# Fitting an Antibody to a Bacterial DUF2188 Domain-Containing Protein

A site that mixes exposed aromatic rings with acidic and basic side chains poses a double problem: a binder must cover the nonpolar patches while satisfying the polar groups beside them. The target here, a bacterial DUF2188 domain-containing protein, presented such a site to an antibody Fv. Every structure and binding outcome below came from computation, and none from experiment.

Target sequence: MPYYIYKIGPLNILSKQGQAESFKEAKAVANELRKQLDPKAGQAIKMIFAENELAAEDTLSQPREPDPSLAGDDY

Starting heavy and light chains: VH: QVQLVQSGAEVKKPGASVKVSCKAFGYTFTSHFIHWVRQAPGQGLEWVGWIVPRSGRTNYAQKFQGRVTMTRDTSISTAYMELSRLRSDDTAVYYCARNIGSVLALAIWGQGTMVTVSS VL: DIQMTQSPSSVSASVGDRVTIACRASESTDDPLNWYQQRPGKAPQLLIYADEERASGVPSRFSGSGSGTDFTLTINSLQPEDFATYYCQQGSEKSSTFGGGTKLEIK

Computed backbone of the complex, before any changes:
């Protein structure tokens, strides 16, 4: 089960950037992509551990929870 | 508010089975995994396994292979853990927990269900 | 399965102290390391995930560090609410093993 890597745009528009089999590999890919982002573009890079792309995109499309202990604490 | 609400305490005899339920509120039940973790009195945390509610796919800790079954009913946003052939050292509080989306870290925990196995 | 060895098993400290808790994995993995706090009679709460990331709402006096096999939770300037038991966990798809716990008691 891989880690999927997505770029999330301002209107929560999702663009798959890649995937990796391990957390360490996925973190390296995500951090490299973050270096390439324009900090003013309102974009983010997120990792999602999921069975497939549809599951990952469903998780990313969830509304943010306001309770900090319950929020999508995403890397 | 996101929460997990578990079924009530159970008292069982050795050799019986127990089925604990975990109902999810405040989020889309199929969007995250449900984990089961137990804690014997005065002891540490022990991971039992997880279930993927969307597919029903499971993964169990080696110690519980052959004795544990995890299921779910997506129509009522409820996960279940059944443990068979109970013995006294299965006496514990059983928690369900939901991971965050990015990694298998357990952000949301149920209140726990005490299962007591005694002769 | 990965075995997680946590040390010390207990520690006594005073409000304002700095405490360090260690967690060692039996082998190096590429999986994230998570930390939990458990107060008596309560369910555990996520404290640190992905080695060093604080969960939402966790005070900045808590920090996680480490890689490979050796991981550390540090609590700077202990507060009365920090007296609890702490667990590390390797967040593996195949085996999500917890450490044995560290009980932090007030001196």

Residues are numbered sequentially along each chain. Each variant was built on the current lead, the best design up to that point, and compared with it.

## 1. Light E53→Q

With light E53→Q, predicted binding was about the same, and the starting design remained the current lead. Glutamate and glutamine both rested against target Y75, suggesting that this CDR-L2 contact did not need a charge.

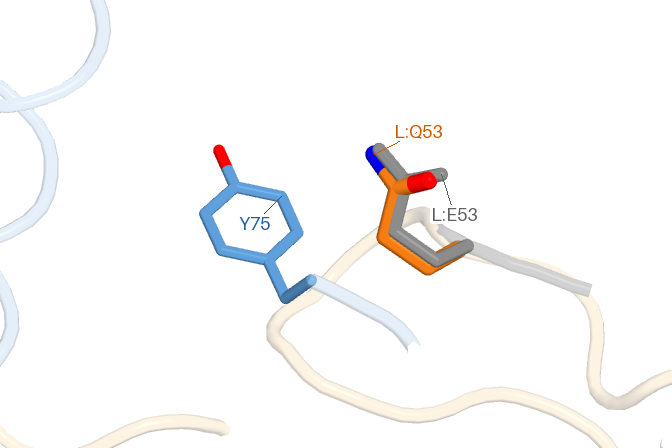
Light E53→Q beside target Y75, with the old side chain gray, the new one orange and the target blue. These views use one predicted model apiece and draw its polar contacts as dashes; the text follows the consensus of the predictions, so the two can differ.

## 2. Heavy S31→N and light S95→N

The variant combining heavy S31→N and light S95→N was predicted to bind better than the current lead, and both mutations were carried forward. In CDR-H1, asparagine kept the backbone hydrogen bond to target T59 and shifted its packing from target Q62 to T59. Light position 95, in CDR-L3, had no lasting target contact before or after. Neither mutation was tested alone, so neither could be credited.

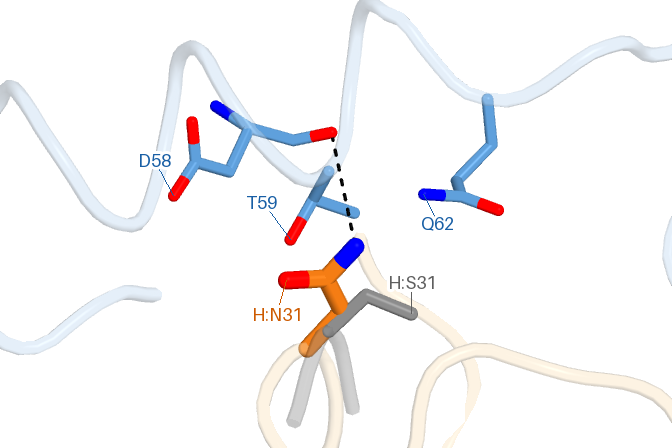
Heavy S31→N with target D58, T59 and Q62.

## 3. Heavy G101→R and S102→K

Computationally, the binder carrying heavy G101→R and S102→K bound less well than the current lead. In CDR-H3, arginine added packing and a salt bridge to target D74, while lysine reached target M47 and traded serine's hydrogen bond to the target D73 backbone for one to G72. Two long cations may have crowded the site, though their effects could not be separated.

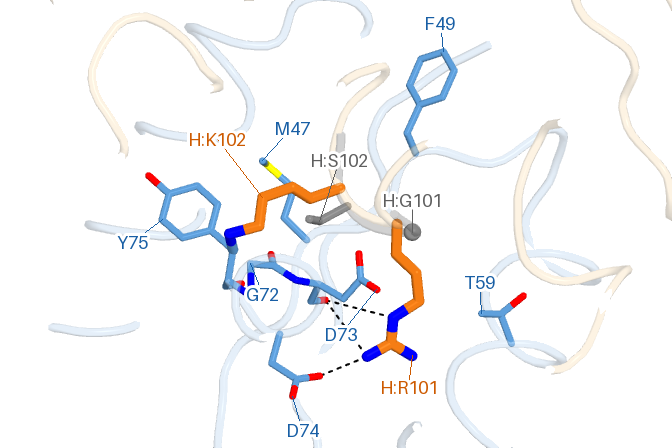
Heavy G101→R and S102→K with target M47, F49, T59 and G72 through Y75.

## 4. Light E52→W

Light E52→W was an affinity-reducing mutation in the model. The CDR-L2 glutamate had formed a salt bridge with target K27, whereas tryptophan merely lay against that lysine. Nonpolar bulk was apparently a poor substitute for a complementary charge.

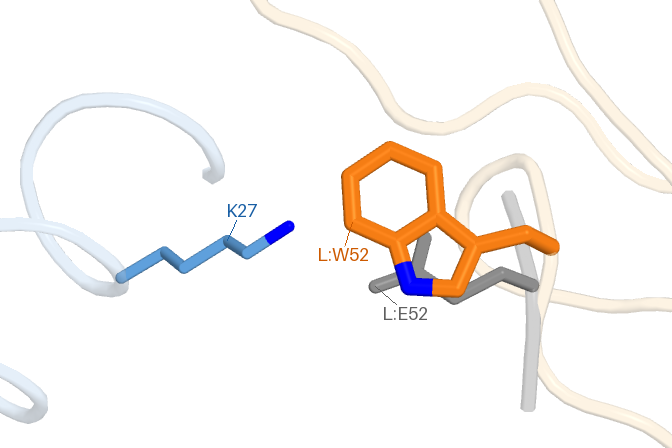
Light E52→W with target K27.

## 5. Heavy S102→H

When the binder took on heavy S102→H, the result was a predicted loss of binding. Serine had hydrogen-bonded to the target D73 backbone and touched Y75. Histidine instead leaned on target M47 and D73, while heavy R98 and I100 lost their contacts with that aspartate. The ring probably disturbed the fit of CDR-H3 against the target's C-terminal tail.

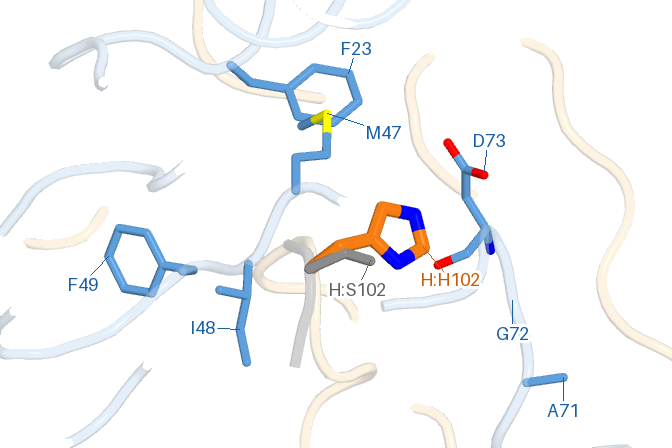
Heavy S102→H with target F23, M47, F49 and D73.

## 6. Heavy R57→L

The heavy R57→L variant was expected to bind less readily than the current lead. The CDR-H2 arginine had lain against target M1, but leucine only grazed target M1 and E51. The shorter side chain seemingly lacked the necessary reach.

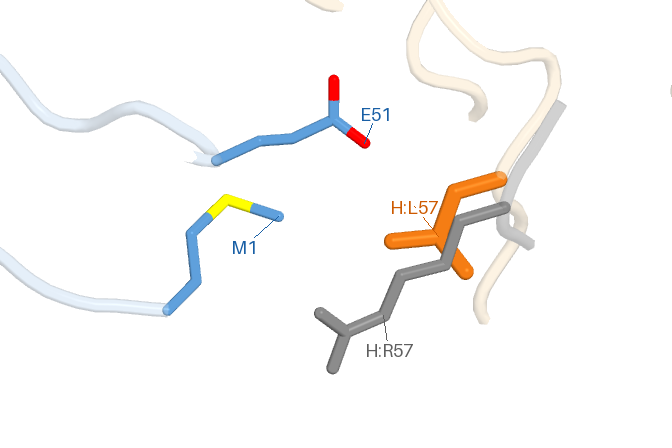
Heavy R57→L with target M1 and E51.

## 7. Heavy G26→A and light E93→M

As modelled, the binder carrying heavy G26→A and light E93→M bound comparably to the current lead, and neither mutation was kept. Heavy position 26, in CDR-H1, made no stable target contact in either form. In CDR-L3, methionine retained packing against target F49 but lost glutamate's packing and hydrogen bond at target M1. New hydrogen bonds from heavy N31 to target T59 and Q62 may have compensated.

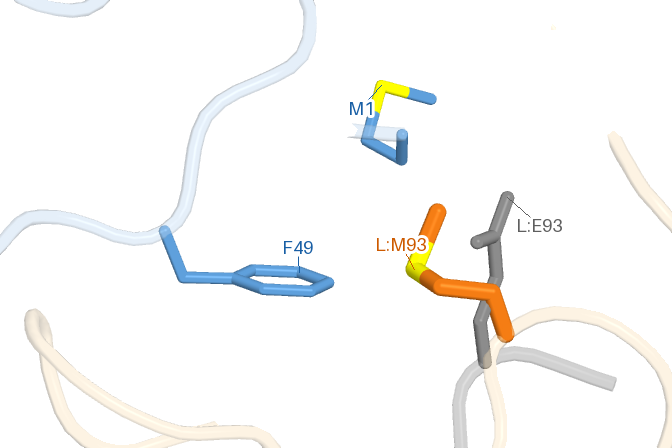
Light E93→M with target M1 and F49.

## 8. Heavy S55→M

Heavy S55→M reduced the computed affinity. The CDR-H2 serine had hydrogen-bonded to target E51, whereas methionine only pressed against it. Replacing a carboxylate's polar partner with a nonpolar neighbour was the likely cost.

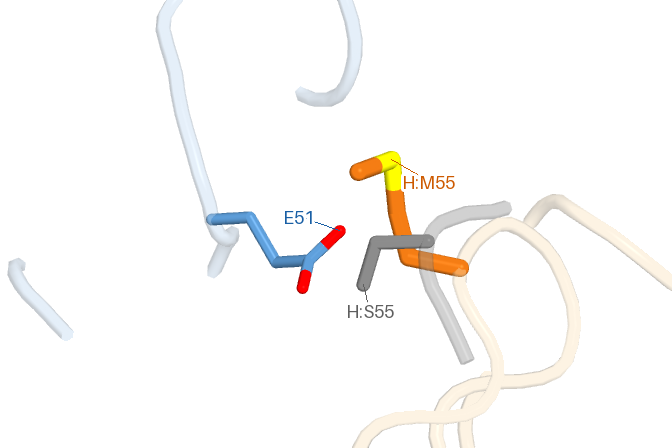
Heavy S55→M with target E51.

## 9. Heavy L104→P

Introducing heavy L104→P led to weaker predicted binding. Proline preserved leucine's contact with target F49 and added one with Y3, but contacts elsewhere lapsed, including that of heavy R57 with target M1. Its constrained backbone may have altered how CDR-H3 sat.

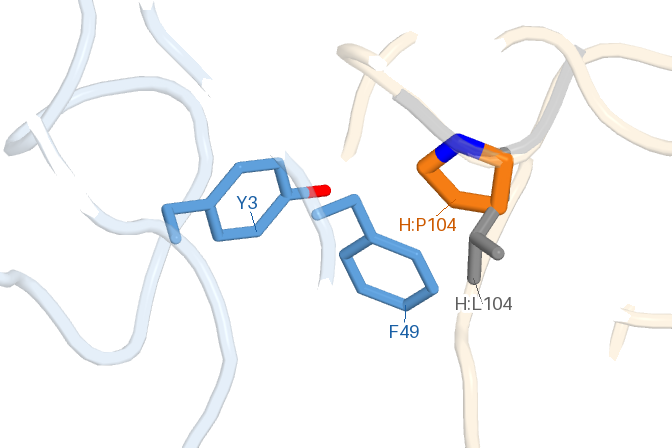
Heavy L104→P with target Y3 and F49.

## 10. Heavy G101→E

The heavy G101→E variant was predicted to bind more readily and became the current lead. Glutamate preserved glycine's backbone hydrogen bonds to target F49 and D73. Its side chain also packed against target I48 and T59 and formed salt bridges with target K46 and R64. It plausibly helped by occupying space that glycine had left empty.

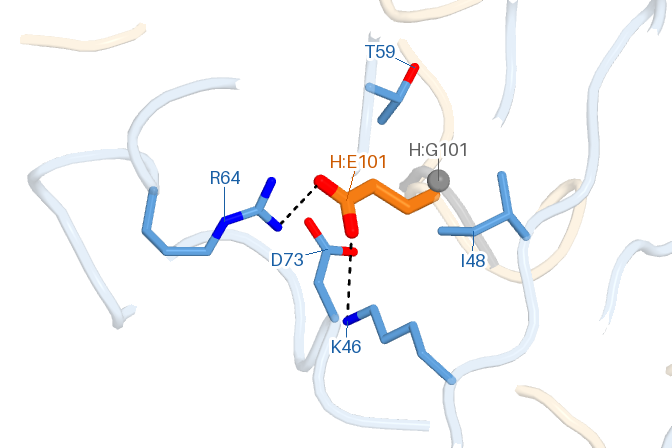
Heavy G101→E with target K46, I48, T59, R64 and D73.

## 11. Light G91→L

Computationally, the binder carrying light G91→L compared unfavorably with the current lead. The CDR-L3 glycine had just brushed target Y3, and leucine found no consistent target contact. Heavy E101 also lost its contacts with target T59 and D73, so the added bulk may have acted indirectly through CDR-H3.

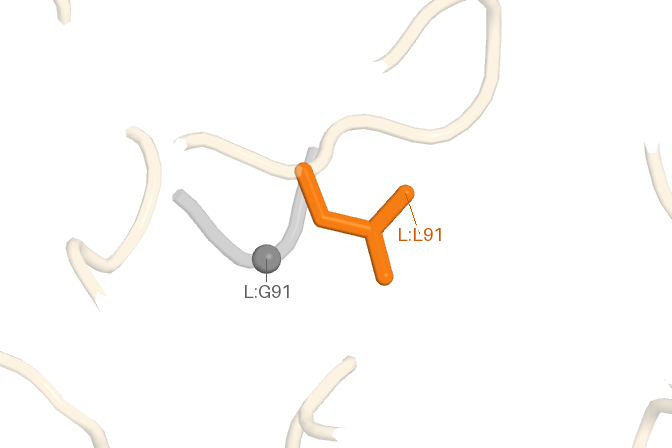
Light G91→L, with no target residue near enough to be drawn.

## 12. Heavy E101→I

Heavy E101→I was roughly affinity-neutral in the model, so glutamate stayed. Isoleucine gave up the salt bridges and the backbone hydrogen bond to target D73. It kept the backbone pairing with target F49 and the packing against I48 and T59, and also touched target G72. Filling this space therefore seemed to matter more than carrying a negative charge.

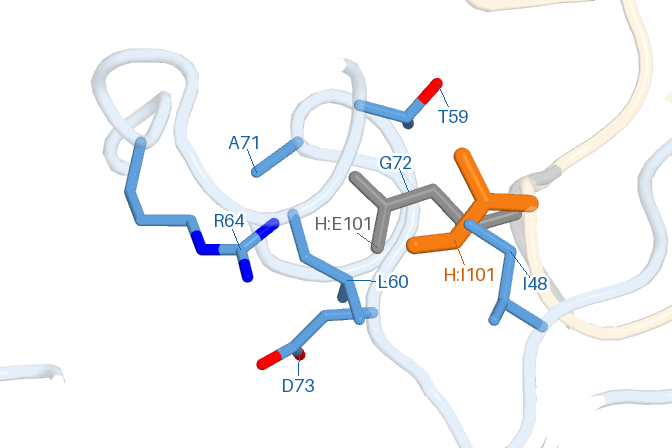
Heavy E101→I with target I48, T59, R64, G72 and D73.

## 13. Heavy Y27→F and L104→E

When the binder took on heavy Y27→F and L104→E, predicted binding declined. In CDR-H1, phenylalanine lost tyrosine's glancing contact with target E65. In CDR-H3, glutamate still lay against target F49, while heavy E101 lost its packing. A carboxylate probably suited that aromatic ring less well than leucine had, although neither mutation was isolated.

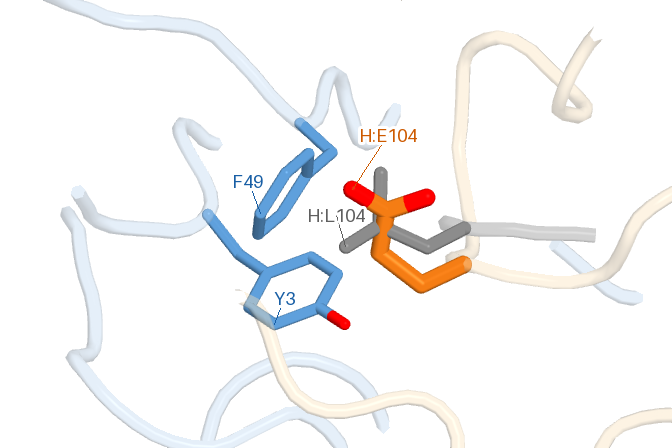
Heavy L104→E with target Y3 and F49.

## 14. Heavy A107→D

The heavy A107→D variant was expected to bind better than the current lead and replaced it. This CDR-H3 alanine had skimmed target L70 and A71, whereas aspartate made no persistent target contact. Elsewhere, heavy V103 gained packing against target Y3, while heavy E101 parted from target I48 and light E93 from target F49. These contacts did not clearly explain the gain.

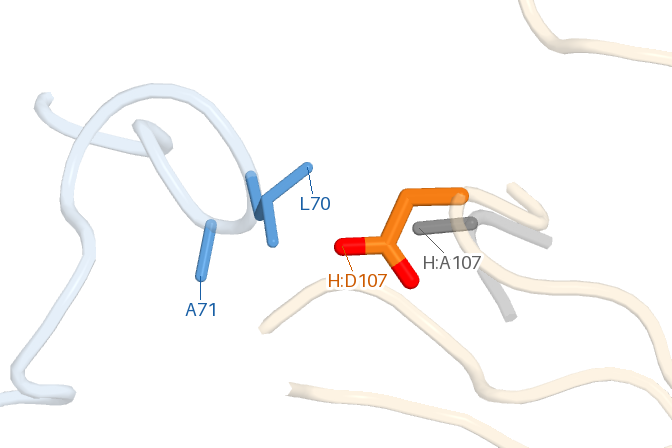
Heavy A107→D with target L70 and A71.

## 15. Heavy S102→V

As modelled, the binder carrying heavy S102→V bound far less well than the current lead. Serine had held target D73 through backbone and side-chain hydrogen bonds and rested against Y75. Valine touched only target M47, and the binding pose shifted. As with histidine and lysine, losing the small hydroxyl side chain probably disrupted the fit against the target's tail.

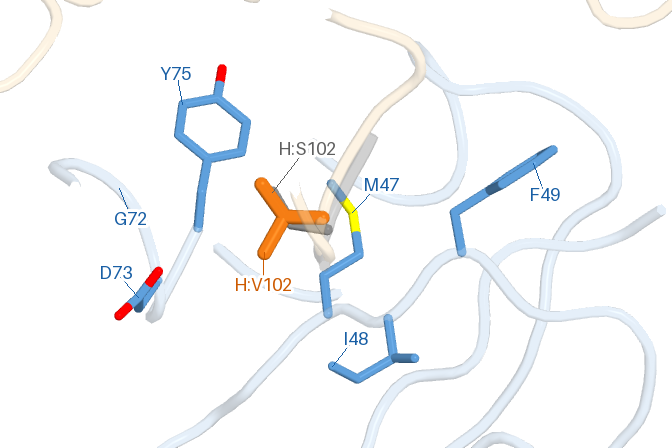
Heavy S102→V with target M47, F49, D73 and Y75.

## 16. Heavy V52→N

Heavy V52→N sharply reduced the computed affinity. In CDR-H2, asparagine replaced valine's packing against target E51 with a hydrogen bond. Meanwhile, heavy T28 lost contact with target Q62, as did heavy I100 and E101 with target D73. The new bond may not have repaid the lost packing and the cost of removing water from an amide.

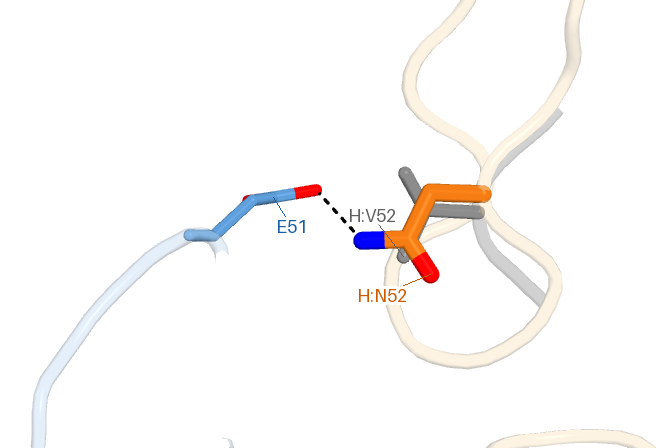
Heavy V52→N with target E51.

## What the predictions favored

The best design overall was variant 14, which carried heavy S31→N, G101→E and A107→D together with light S95→N. It was predicted to bind far better than the start, with moderate confidence in the modelled interface.

Final heavy and light chains: VH: QVQLVQSGAEVKKPGASVKVSCKAFGYTFTNHFIHWVRQAPGQGLEWVGWIVPRSGRTNYAQKFQGRVTMTRDTSISTAYMELSRLRSDDTAVYYCARNIESVLALDIWGQGTMVTVSS VL: DIQMTQSPSSVSASVGDRVTIACRASESTDDPLNWYQQRPGKAPQLLIYADEERASGVPSRFSGSGSGTDFTLTINSLQPEDFATYYCQQGSEKNSTFGGGTKLEIK

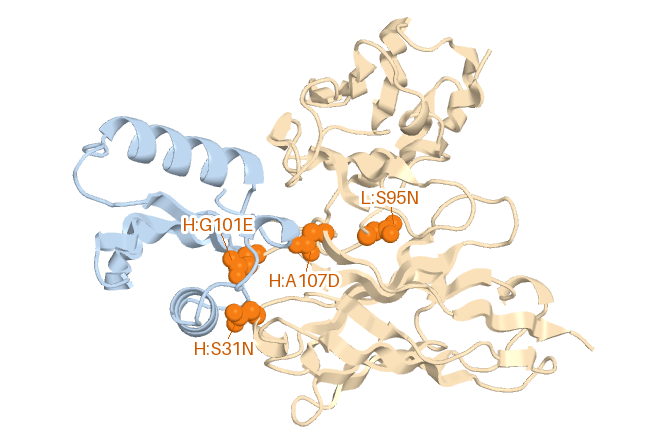
The final complex, with the target pale blue, the binder pale orange and the side chains that differ from the start as orange spheres.

The predictions favored an interface centred on CDR-H3. Heavy position 101 suited glutamate or isoleucine, with the side chain against target T59 and the backbone paired with target F49. Heavy position 102 called for a small hydrogen-bonding serine beside target D73, while nonpolar heavy V103 and L104 covered target Y3, F23 and F49. Aspartate was preferred at heavy position 107 for unclear reasons, and heavy N31 and light N95 were supported only as a pair.

Around this centre, the models favored compact, nonpolar heavy V52 and hydrogen-bonding heavy S55 at target E51, long heavy R57 at target M1, and acidic light E52 opposite target K27. Light positions 53 and 93 appeared more tolerant. The predictions argued against larger side chains at heavy 55 and 102 or light 52 and 91, an amide at heavy 52, and proline or, less certainly, a negative charge at heavy 104.